# Antibody Fv variants against a halobacterial output domain-containing protein

The antibody Fv covers a largely helical face of its target, the halobacterial output domain-containing protein from Halobacteria, together with the flanking loops and a few strand residues. This surface mixes charged side chains with hydrophobic patches and exposed backbone.

Target sequence: MVEDRITDGKRIGQLFASELTGLERGPLGAVSVDDAEPDVEPTAEGAYAFRVAADDEVVGTVSVTERTAQLALEAPTSFESEREDVTVEESGRVVVAHSGAAVKTLVDVVAATVD

Starting Fv: VH: EVQLVESGGGLVQPGGSLRLSCAASGFTFSDFIMNWVRQAPGKGLEWVGEIDSKSYEYTTHYAESVKGRFTISRDDSKNSLYLQMNSLKTEDTAVYYCARILLYYEDTEDPADKEDPWGQGTTVTVSS VL: DIVMTQTPLSLSVTPGQPASISCKSSQSVVANFGEEFFNWVLQKPGQSPQRLIYEASIRDSGVPDRFSGSGSGTDFTLKISRVEAEDVGVYYCMQLFGGRTFGQGTKLEIK

Predicted structure:
């Protein structure tokens, strides 16, 4: 039932940033949230929220719509998901989270990129 | 129902060792960071340390007061958390709590995954 | 280490009166995208600690609306609009931004 899911795009983005921020968690230890726009107003095309970096290299850029958070990767992922709340677009260059429950999938994509 | 149950507390001499256990139930234990927190008699809460999930390589962090003497481990197949305490000192006397402490609100289908459960605690007394 | 400093350390309150507890951190516990890594925890007499408020201002399930959390950055406040007998215990602030550290605790008693 979707009524208990977090589907607000900005809130999905916040949950994702929380997973990545300042925590020495294995492969995510070198990952940072850069150039954040905490006052972002979502748009239909996706409004810029923050950048994900690892060891001074940009991993990707996160944008928010009213209902999604989108991770645009510098390098395409071959990741495939069976989750209904995850969409992979642009030949693996964009991973879209449609609920807060998809955040862990975004984290896994970032973790795989920095390995 | 989410439950955490500590055991293994007791009386031990300074310089001794003791191993605490925490049995977890009612949630997917392997998905979560787990914590030990202690409370000396008449004192406040003091974080002891944490251990992350296998996905984050079981990374551990410790409070400076116990670093080098205490080791946190887990066995996900037994839903169990452990605290090995070595070179015990009288200032280690406390009630030791096992806790799941979420870093942030988690969107999940299972309401149990949104809780921060604590056990009832197990008492460690370090005295001659 | 991030040091959490609570004031006051003790409160004696007449039932029905408000209470306010301050917690200050030695550095910001708010992350770049505005996430607040800050909780309030209550330990009632003879009980284990329990989360009361997470993300600085969001009440945990079952927490009465007379409890409210506010603040950001380094300065946080817990307010109880009308203290009741069941509210007695020790209140701890806790940061989760870098490791975990608790404030000293504030003991709330009924006068």
């Amino acid at each position: 039932m979707v009524e208990d899911r977090i589907t607000d795009g900005k809130r999905i983005g916040q949950l994702f940033a929380s997973e990545l921020t300042g925590l020495e968690r294995g492969p995510l230890g070198a990952v940072s949230v850069d150039d954040a726009e905490p006052d972002v107003e979502p748009t239909a095309e996706g409004a810029y929220a923050f950048r994900v970096a690892a060891d001074d290299e940009v991993v990707g850029t996160v944008s928010v719509t009213e209902r999604t958070a989108q991770l645009a990767l510098e390098a395409p992922t071959s990741f495939e998901s069976e989750r209904e709340d995850v969409t992979v677009e642009e030949s693996g260059r964009v991973v879209v989270a449609h609920s807060g429950a998809a955040v862990k999938t975004l984290v896994d994509v970032v973790a795989a990129t920095v390995d | 129902e989410v439950q955490l149950v500590e055991s293994g507390g007791g009386l031990v001499q300074p310089g001794g060792s003791l191993r605490l256990s925490c049995a977890a139930s009612g949630f997917t234990f392997s998905d979560f960071i787990m914590n030990w927190v202690r409370q000396a008699p008449g004192k406040g809460l003091e974080w002891v340390g944490e251990i992350d999930s296998k996905s984050y390589e079981y990374t551990t962090h410790y409070a400076e007061s116990v670093k080098g003497r205490f080791t946190i481990s887990r066995d996900d197949s037994k839903n169990s958390l452990y605290l090995q305490m070595n070179s015990l000192k009288t200032e280690d006397t406390a009630v030791y709590y096992c806790a799941r402490i979420l870093l942030y609100y988690e969107d999940t289908e299972d309401p149990a995954d949104k809780e921060d459960p604590w056990g009832q605690g197990t008492t460690v007394t370090v005295s001659s | 280490d991030i040091v959490m400093t609570q004031t006051p350390l003790s409160l004696s309150v007449t039932p029905g009166q408000p209470a306010s507890i301050s917690c200050k951190s030695s550095q910001s516990v708010v992350a770049n995208f505005g996430e607040e890594f800050f909780n309030w925890v209550l330990q009632k007499p003879g009980q284990s600690p329990q989360r009361l408020i997470y993300e600085a201002s969001i009440r945990d399930s079952g927490v009465p609306d007379r409890f409210s959390g506010s603040g950001s950055g380094t300065d946080f406040t817990l307010k109880i609009s009308r203290v009741e007998a069941e509210d007695v215990g020790v209140y701890y602030c806790m940061q989760l931004f870098g490791g975990r550290t608790f404030g000293q605790g504030t003991k709330l008693e009924i006068k």

All structures, and all judgments of whether a mutation strengthens, weakens or preserves binding, are computed rather than measured. Numbering is sequential along each chain. Antibody residues are marked heavy-chain or light-chain, and unmarked residues belong to the target. Each trial modifies, and is compared with, the reference: the best design so far.

Trial 1. Heavy-chain p.Tyr56Gly + p.Tyr105Trp + p.Glu106Arg is expected to be a weaker binder than the starting Fv. In CDR-H2, glycine gives up the tyrosine's packing against Arg25 and Leu28. In CDR-H3, tryptophan keeps Ile6 and adds Leu15, while arginine removes both a like-charge approach to Glu19 and a salt bridge to Lys104. Light-chain Phe37 also leaves Ser18. The losses may together outweigh the gains, and the starting Fv remains the reference.

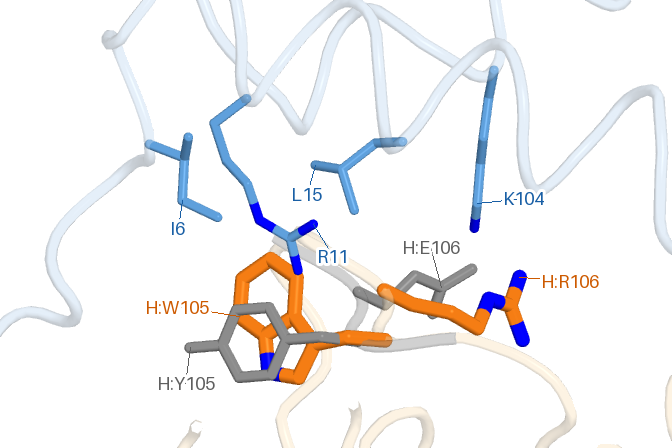
Heavy-chain p.Tyr105Trp + p.Glu106Arg near Ile6, Arg11, Leu15 and Lys104, with old side chains gray, new ones orange and target residues blue. In every panel, a dashed line is a polar contact in that particular model; a bond that most other predictions lack is treated as absent in the text.

Trial 2. With heavy-chain p.Tyr105Asp + p.Glu106Arg and light-chain p.Ala31Gly, predicted affinity is higher. Aspartate only grazes Ile6, Arg11 and Leu15, arginine has no steady partner, and glycine drops the alanine's contact with Thr21. Elsewhere, heavy-chain Glu50 gains packing against Leu23, and heavy-chain Tyr104 against Leu15. The benefit may come from these indirect gains and from relieving repulsion at Glu19. All three mutations enter the reference.

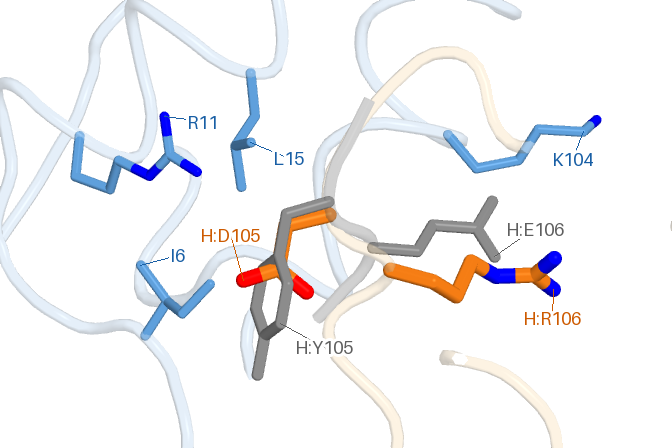
Heavy-chain p.Tyr105Asp + p.Glu106Arg near Ile6, Arg11, Leu15 and Lys104.

Trial 3. Light-chain p.Phe33Trp + p.Glu55Met is predicted to destabilize the complex greatly. The CDR-L1 phenylalanine occupies a pocket between a helix (Lys10, Gly13, Gln14, Ala17), a loop (Ala36, Glu37, Pro38, Val40) and a strand (Ala49, Phe50). Although larger, tryptophan loses Lys10, Gly13 and Ala36, and methionine in CDR-L2 removes a salt bridge to Arg11. Either change could be responsible, and neither is kept.

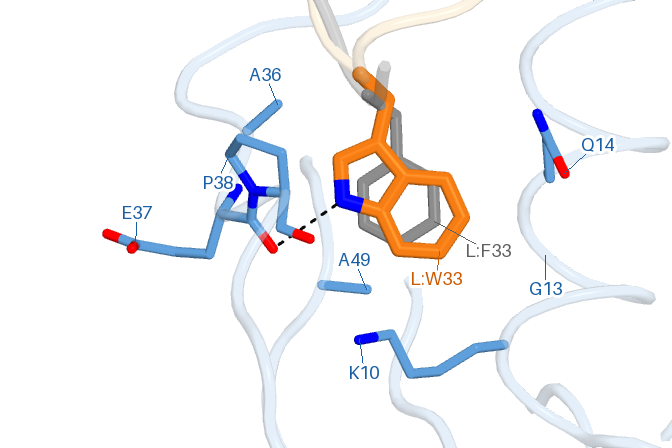
Light-chain p.Phe33Trp among Lys10, Gly13, Gln14, Ala36 and Pro38.

Trial 4. Heavy-chain p.Arg106Val with light-chain p.Phe33Met leaves predicted affinity about the same. Valine merely brushes Ile6. Methionine retains much of the pocket, including Ala36, Glu37 and Pro38, and its backbone hydrogen-bonds to Gln14. A flexible hydrophobic chain can apparently stand in for the ring here. The reference is unchanged.

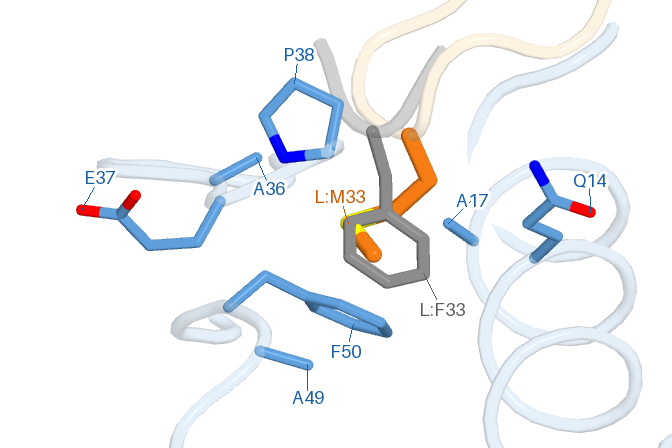
Light-chain p.Phe33Met among Gln14, Ala17, Ala36, Pro38 and Phe50.

Trial 5. Heavy-chain p.Glu50Arg + p.Asp105Leu is expected to bind about as well as the reference. Arginine loosens the packing against Leu23, and leucine scarcely reaches Leu15. Heavy-chain Asp52 loses its salt bridge to Arg25, but heavy-chain Tyr56 gains Leu23 and the light-chain Gly99 backbone hydrogen-bonds to Glu24. These changes may cancel out, and the mutations are not retained.

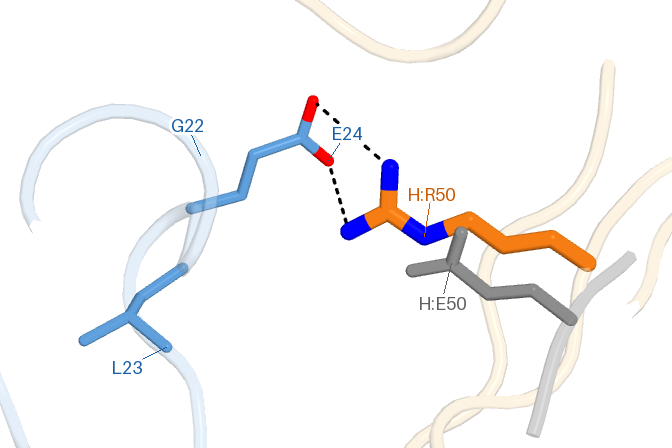
Heavy-chain p.Glu50Arg beside Gly22, Leu23 and Glu24.

Trial 6. For heavy-chain p.Leu103Ala + p.Thr108Arg with light-chain p.Phe33Thr, predicted affinity is far lower. Threonine reaches only Gln14, Ala17 and Phe50, abandoning the loop side of the pocket. Alanine loses the leucine's contact with Gly22, and arginine finds no lasting partner. An underfilled pocket is a plausible cause, although the trial does not isolate it. The reference stands.

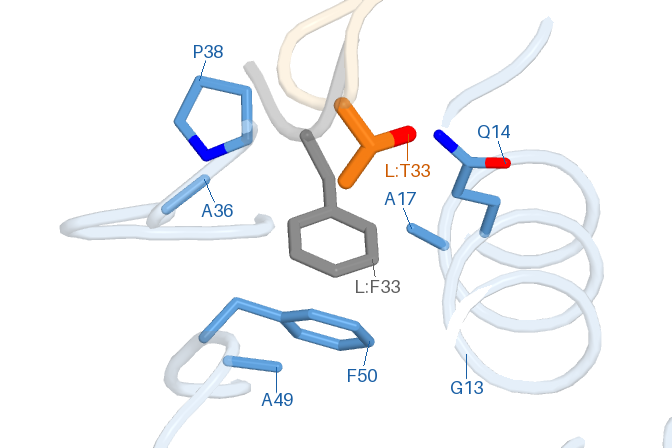
Light-chain p.Phe33Thr among Gln14, Ala17, Pro38 and Phe50.

Trial 7. Heavy-chain p.Glu109Phe with light-chain p.Phe33Leu is expected to be a much weaker binder. The new phenylalanine rests against Arg5, but leucine, like threonine, misses the pocket's loop wall. Nearby, light-chain Asn32 loses its hydrogen bond to the Val33 backbone. Hydrophobicity alone seems insufficient in this pocket, and both mutations are dropped.

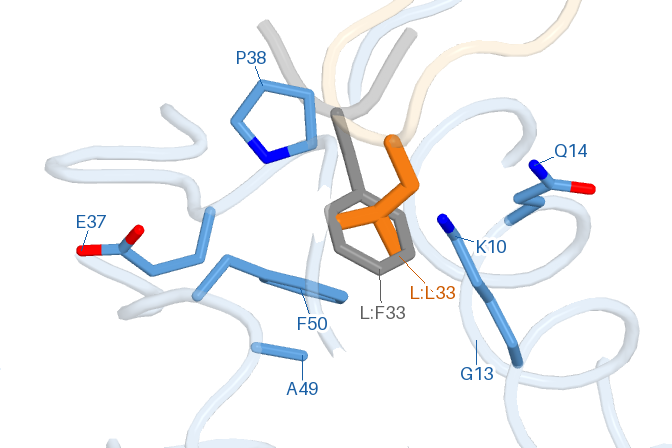
Light-chain p.Phe33Leu among Gly13, Gln14, Pro38, Ala49 and Phe50.

Trial 8. Heavy-chain p.Tyr56Glu + p.Asp105Tyr with light-chain p.Asn32Trp is predicted to destabilize the complex severely. In the reference, heavy-chain Tyr56 hydrogen-bonds to Glu19 and lies against Arg25 and Leu28, while light-chain Asn32 bonds to the Val33 backbone. The variant cannot be placed reliably on the target, so its contacts offer no explanation. It is set aside.

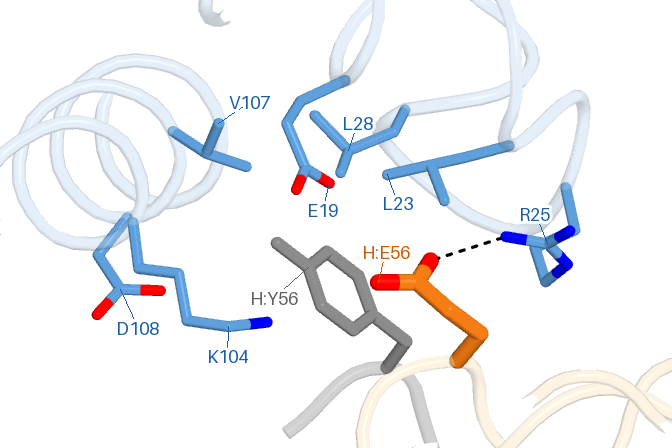
Heavy-chain p.Tyr56Glu with Glu19, Leu23, Arg25 and Leu28.

Trial 9. Heavy-chain p.Asp107Asn with light-chain p.Glu35Tyr makes little difference to predicted affinity. Asparagine gives up the Arg5 salt bridge and the hydrogen bonds to the Gly100 and Ala101 backbone, but keeps the bond to the Ile6 backbone and adds one at Asp4. Tyrosine retains Ser18 and trades Ala17 and Thr21 for Leu15. The new contacts may compensate for the old, and the reference stays.

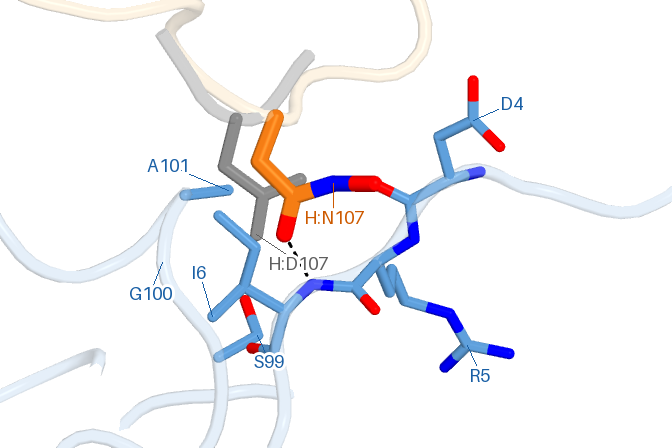
Heavy-chain p.Asp107Asn near Asp4, Arg5, Ile6, Gly100 and Ala101.

Trial 10. Heavy-chain p.Ser55Asp + p.Tyr56Asn with light-chain p.Glu35Met is predicted to leave the complex about as stable. Aspartate makes no steady contact, and asparagine keeps Arg25 while losing Glu19 and Leu28. Methionine lies along Gln14, Leu15 and Ser18, perhaps offsetting that loss. None of the mutations is carried forward.

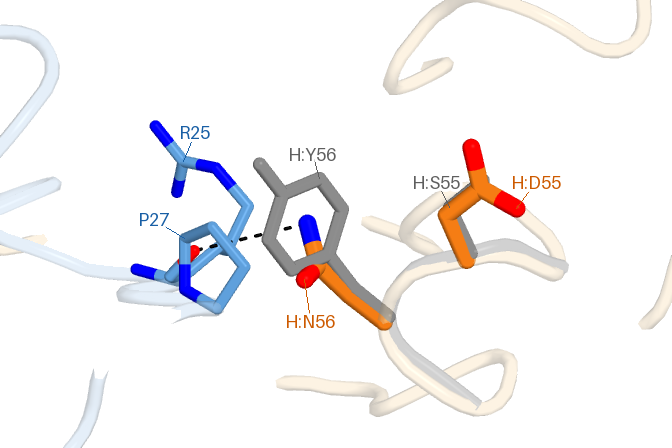
Heavy-chain p.Ser55Asp + p.Tyr56Asn near Arg25 and Pro27, with the old binder superimposed on the new pose.

Trial 11. Heavy-chain p.Glu50Leu + p.Leu103Val is expected to be a stronger binder. Leucine replaces a charged side chain against the hydrophobic Leu23, while valine withdraws from Gly22. Heavy-chain Asp107 exchanges its packing against Ala101 for a backbone-to-backbone hydrogen bond. A better match to Leu23 or an adjustment of CDR-H3 could explain the gain. Both mutations join the reference.

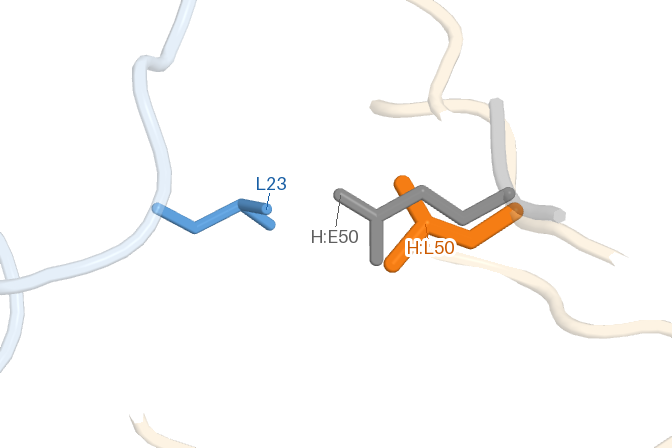
Heavy-chain p.Glu50Leu beside Leu23.

Trial 12. With heavy-chain p.Ser55Asp and light-chain p.Asn32Asp + p.Glu35Ile, predicted affinity is lower. The heavy-chain aspartate turns a hydrogen bond with Lys104 into a salt bridge. The light-chain aspartate, lacking asparagine's amide donor, loses the bond to the Val33 backbone, and isoleucine leaves Ala17 and Ser18 for Gln14 and Leu15. These CDR-L1 losses probably outweigh the new charge pair. The reference is kept.

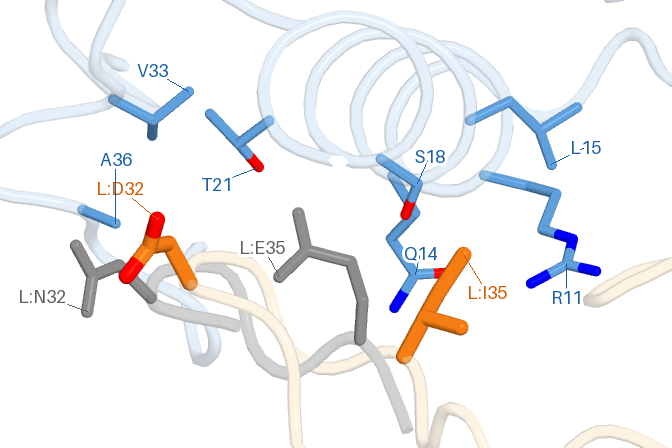
Light-chain p.Asn32Asp + p.Glu35Ile near Gln14, Leu15, Ser18 and Val33.

Trial 13. Heavy-chain p.Leu50Glu + p.Glu57Asn + p.Tyr104Phe is predicted to stabilize the complex. Phenylalanine gives up the tyrosine's hydrogen bond to Glu19 and settles against Gln14, Leu15 and Ser18, while neighbouring heavy-chain Asp105 gains a salt bridge to Arg11. Asparagine loosens contact with Pro27 but removes a negative charge near Asp115. Either mutation may contribute. The restored glutamate only skims Leu23, suggesting that the leucine it replaces is dispensable. This variant becomes the reference.

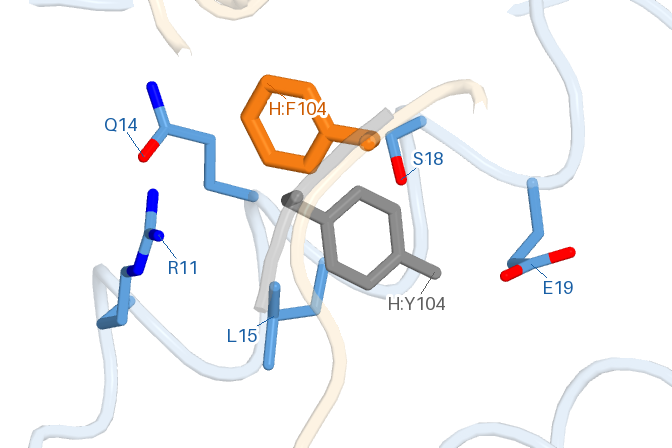
Heavy-chain p.Tyr104Phe near Arg11, Gln14, Leu15, Ser18 and Glu19.

Trial 14. Heavy-chain p.Asp107Ile + p.Pro111Arg with light-chain p.Phe37Ser is expected to be a far weaker binder. Isoleucine touches only Ile6 and cannot reproduce the aspartate's salt bridge or side-chain hydrogen bonds. Serine loses the ring's packing against Ser18 and Thr21, and arginine has no steady partner. The Fv also shifts on the target, so the damage is hard to assign to one mutation. None is retained.

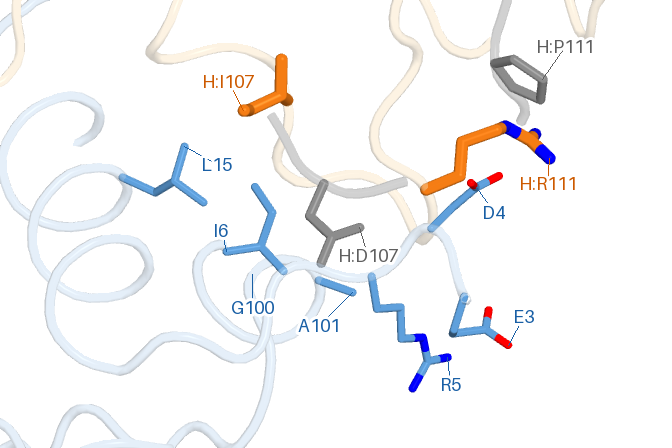
Heavy-chain p.Asp107Ile + p.Pro111Arg near Glu3, Arg5, Ile6, Gly100 and Ala101.

Trial 15. For heavy-chain p.Ile33Glu + p.Asn57Arg + p.Phe104Tyr, predicted affinity is much lower. Arginine pairs with Asp115 and tyrosine hydrogen-bonds to Arg11, while the CDR-H1 glutamate loses the isoleucine's slight contact with Arg25. Heavy-chain Asp52 and heavy-chain Tyr56 both release Arg25, and heavy-chain Thr59 loses its bond to the Gly26 backbone. The combined loosening of this target loop may outweigh the new polar contacts. The reference does not change.

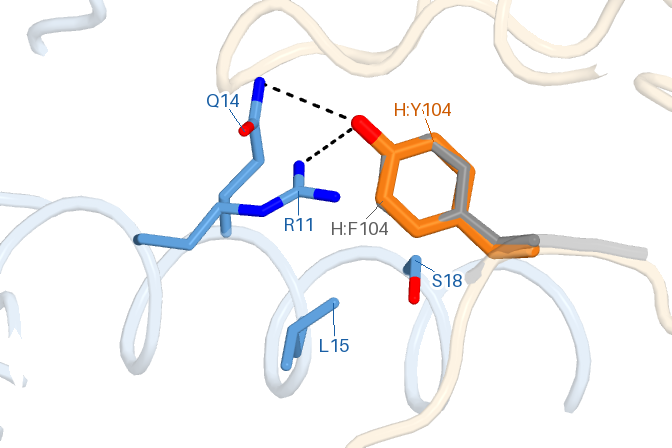
Heavy-chain p.Phe104Tyr near Arg11, Gln14, Leu15 and Ser18.

The best design is that of trial 13, with a predicted affinity far higher than that of the starting Fv. It carries heavy-chain p.Glu57Asn + p.Leu103Val + p.Tyr104Phe + p.Tyr105Asp + p.Glu106Arg and light-chain p.Ala31Gly, and its interface is modelled with confidence.

Final Fv: VH: EVQLVESGGGLVQPGGSLRLSCAASGFTFSDFIMNWVRQAPGKGLEWVGEIDSKSYNYTTHYAESVKGRFTISRDDSKNSLYLQMNSLKTEDTAVYYCARILVFDRDTEDPADKEDPWGQGTTVTVSS VL: DIVMTQTPLSLSVTPGQPASISCKSSQSVVGNFGEEFFNWVLQKPGQSPQRLIYEASIRDSGVPDRFSGSGSGTDFTLKISRVEAEDVGVYYCMQLFGGRTFGQGTKLEIK

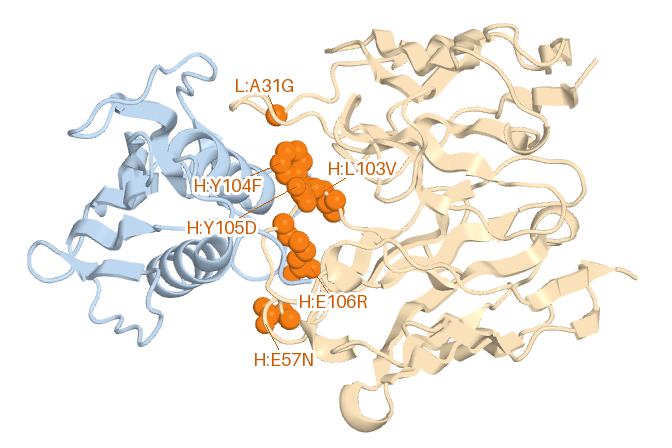
The whole final complex, with the target pale blue, the binder pale orange and side chains that differ from the start as orange spheres.

Because every trial combines mutations, preferences at single positions are inferences. In the light chain, the predictions favor phenylalanine at 33, spanning the pocket between Gln14, Pro38 and Phe50. Methionine is tolerated there, whereas tryptophan, leucine and threonine each accompany large predicted losses. They also favor an amide at light-chain 32 for the Val33 backbone, an aromatic ring at 37 over Ser18 and Thr21, and an acid at 55 facing Arg11.

In the heavy chain, the predictions favor phenylalanine at 104 against the helix, aspartate at 105 near Arg11, and aspartate or asparagine at 107 to bond with exposed backbone around Ile6. Heavy-chain positions 52, 56 and 59 hold the loop at Arg25 and Gly26 with an acid, a ring and a small polar residue. Features to avoid are a hydrophobic residue at heavy-chain 107, glutamates at heavy-chain 57 and 106 near Asp115 and Glu19, and new salt bridges that come with the loss of existing packing and bonds to the target backbone.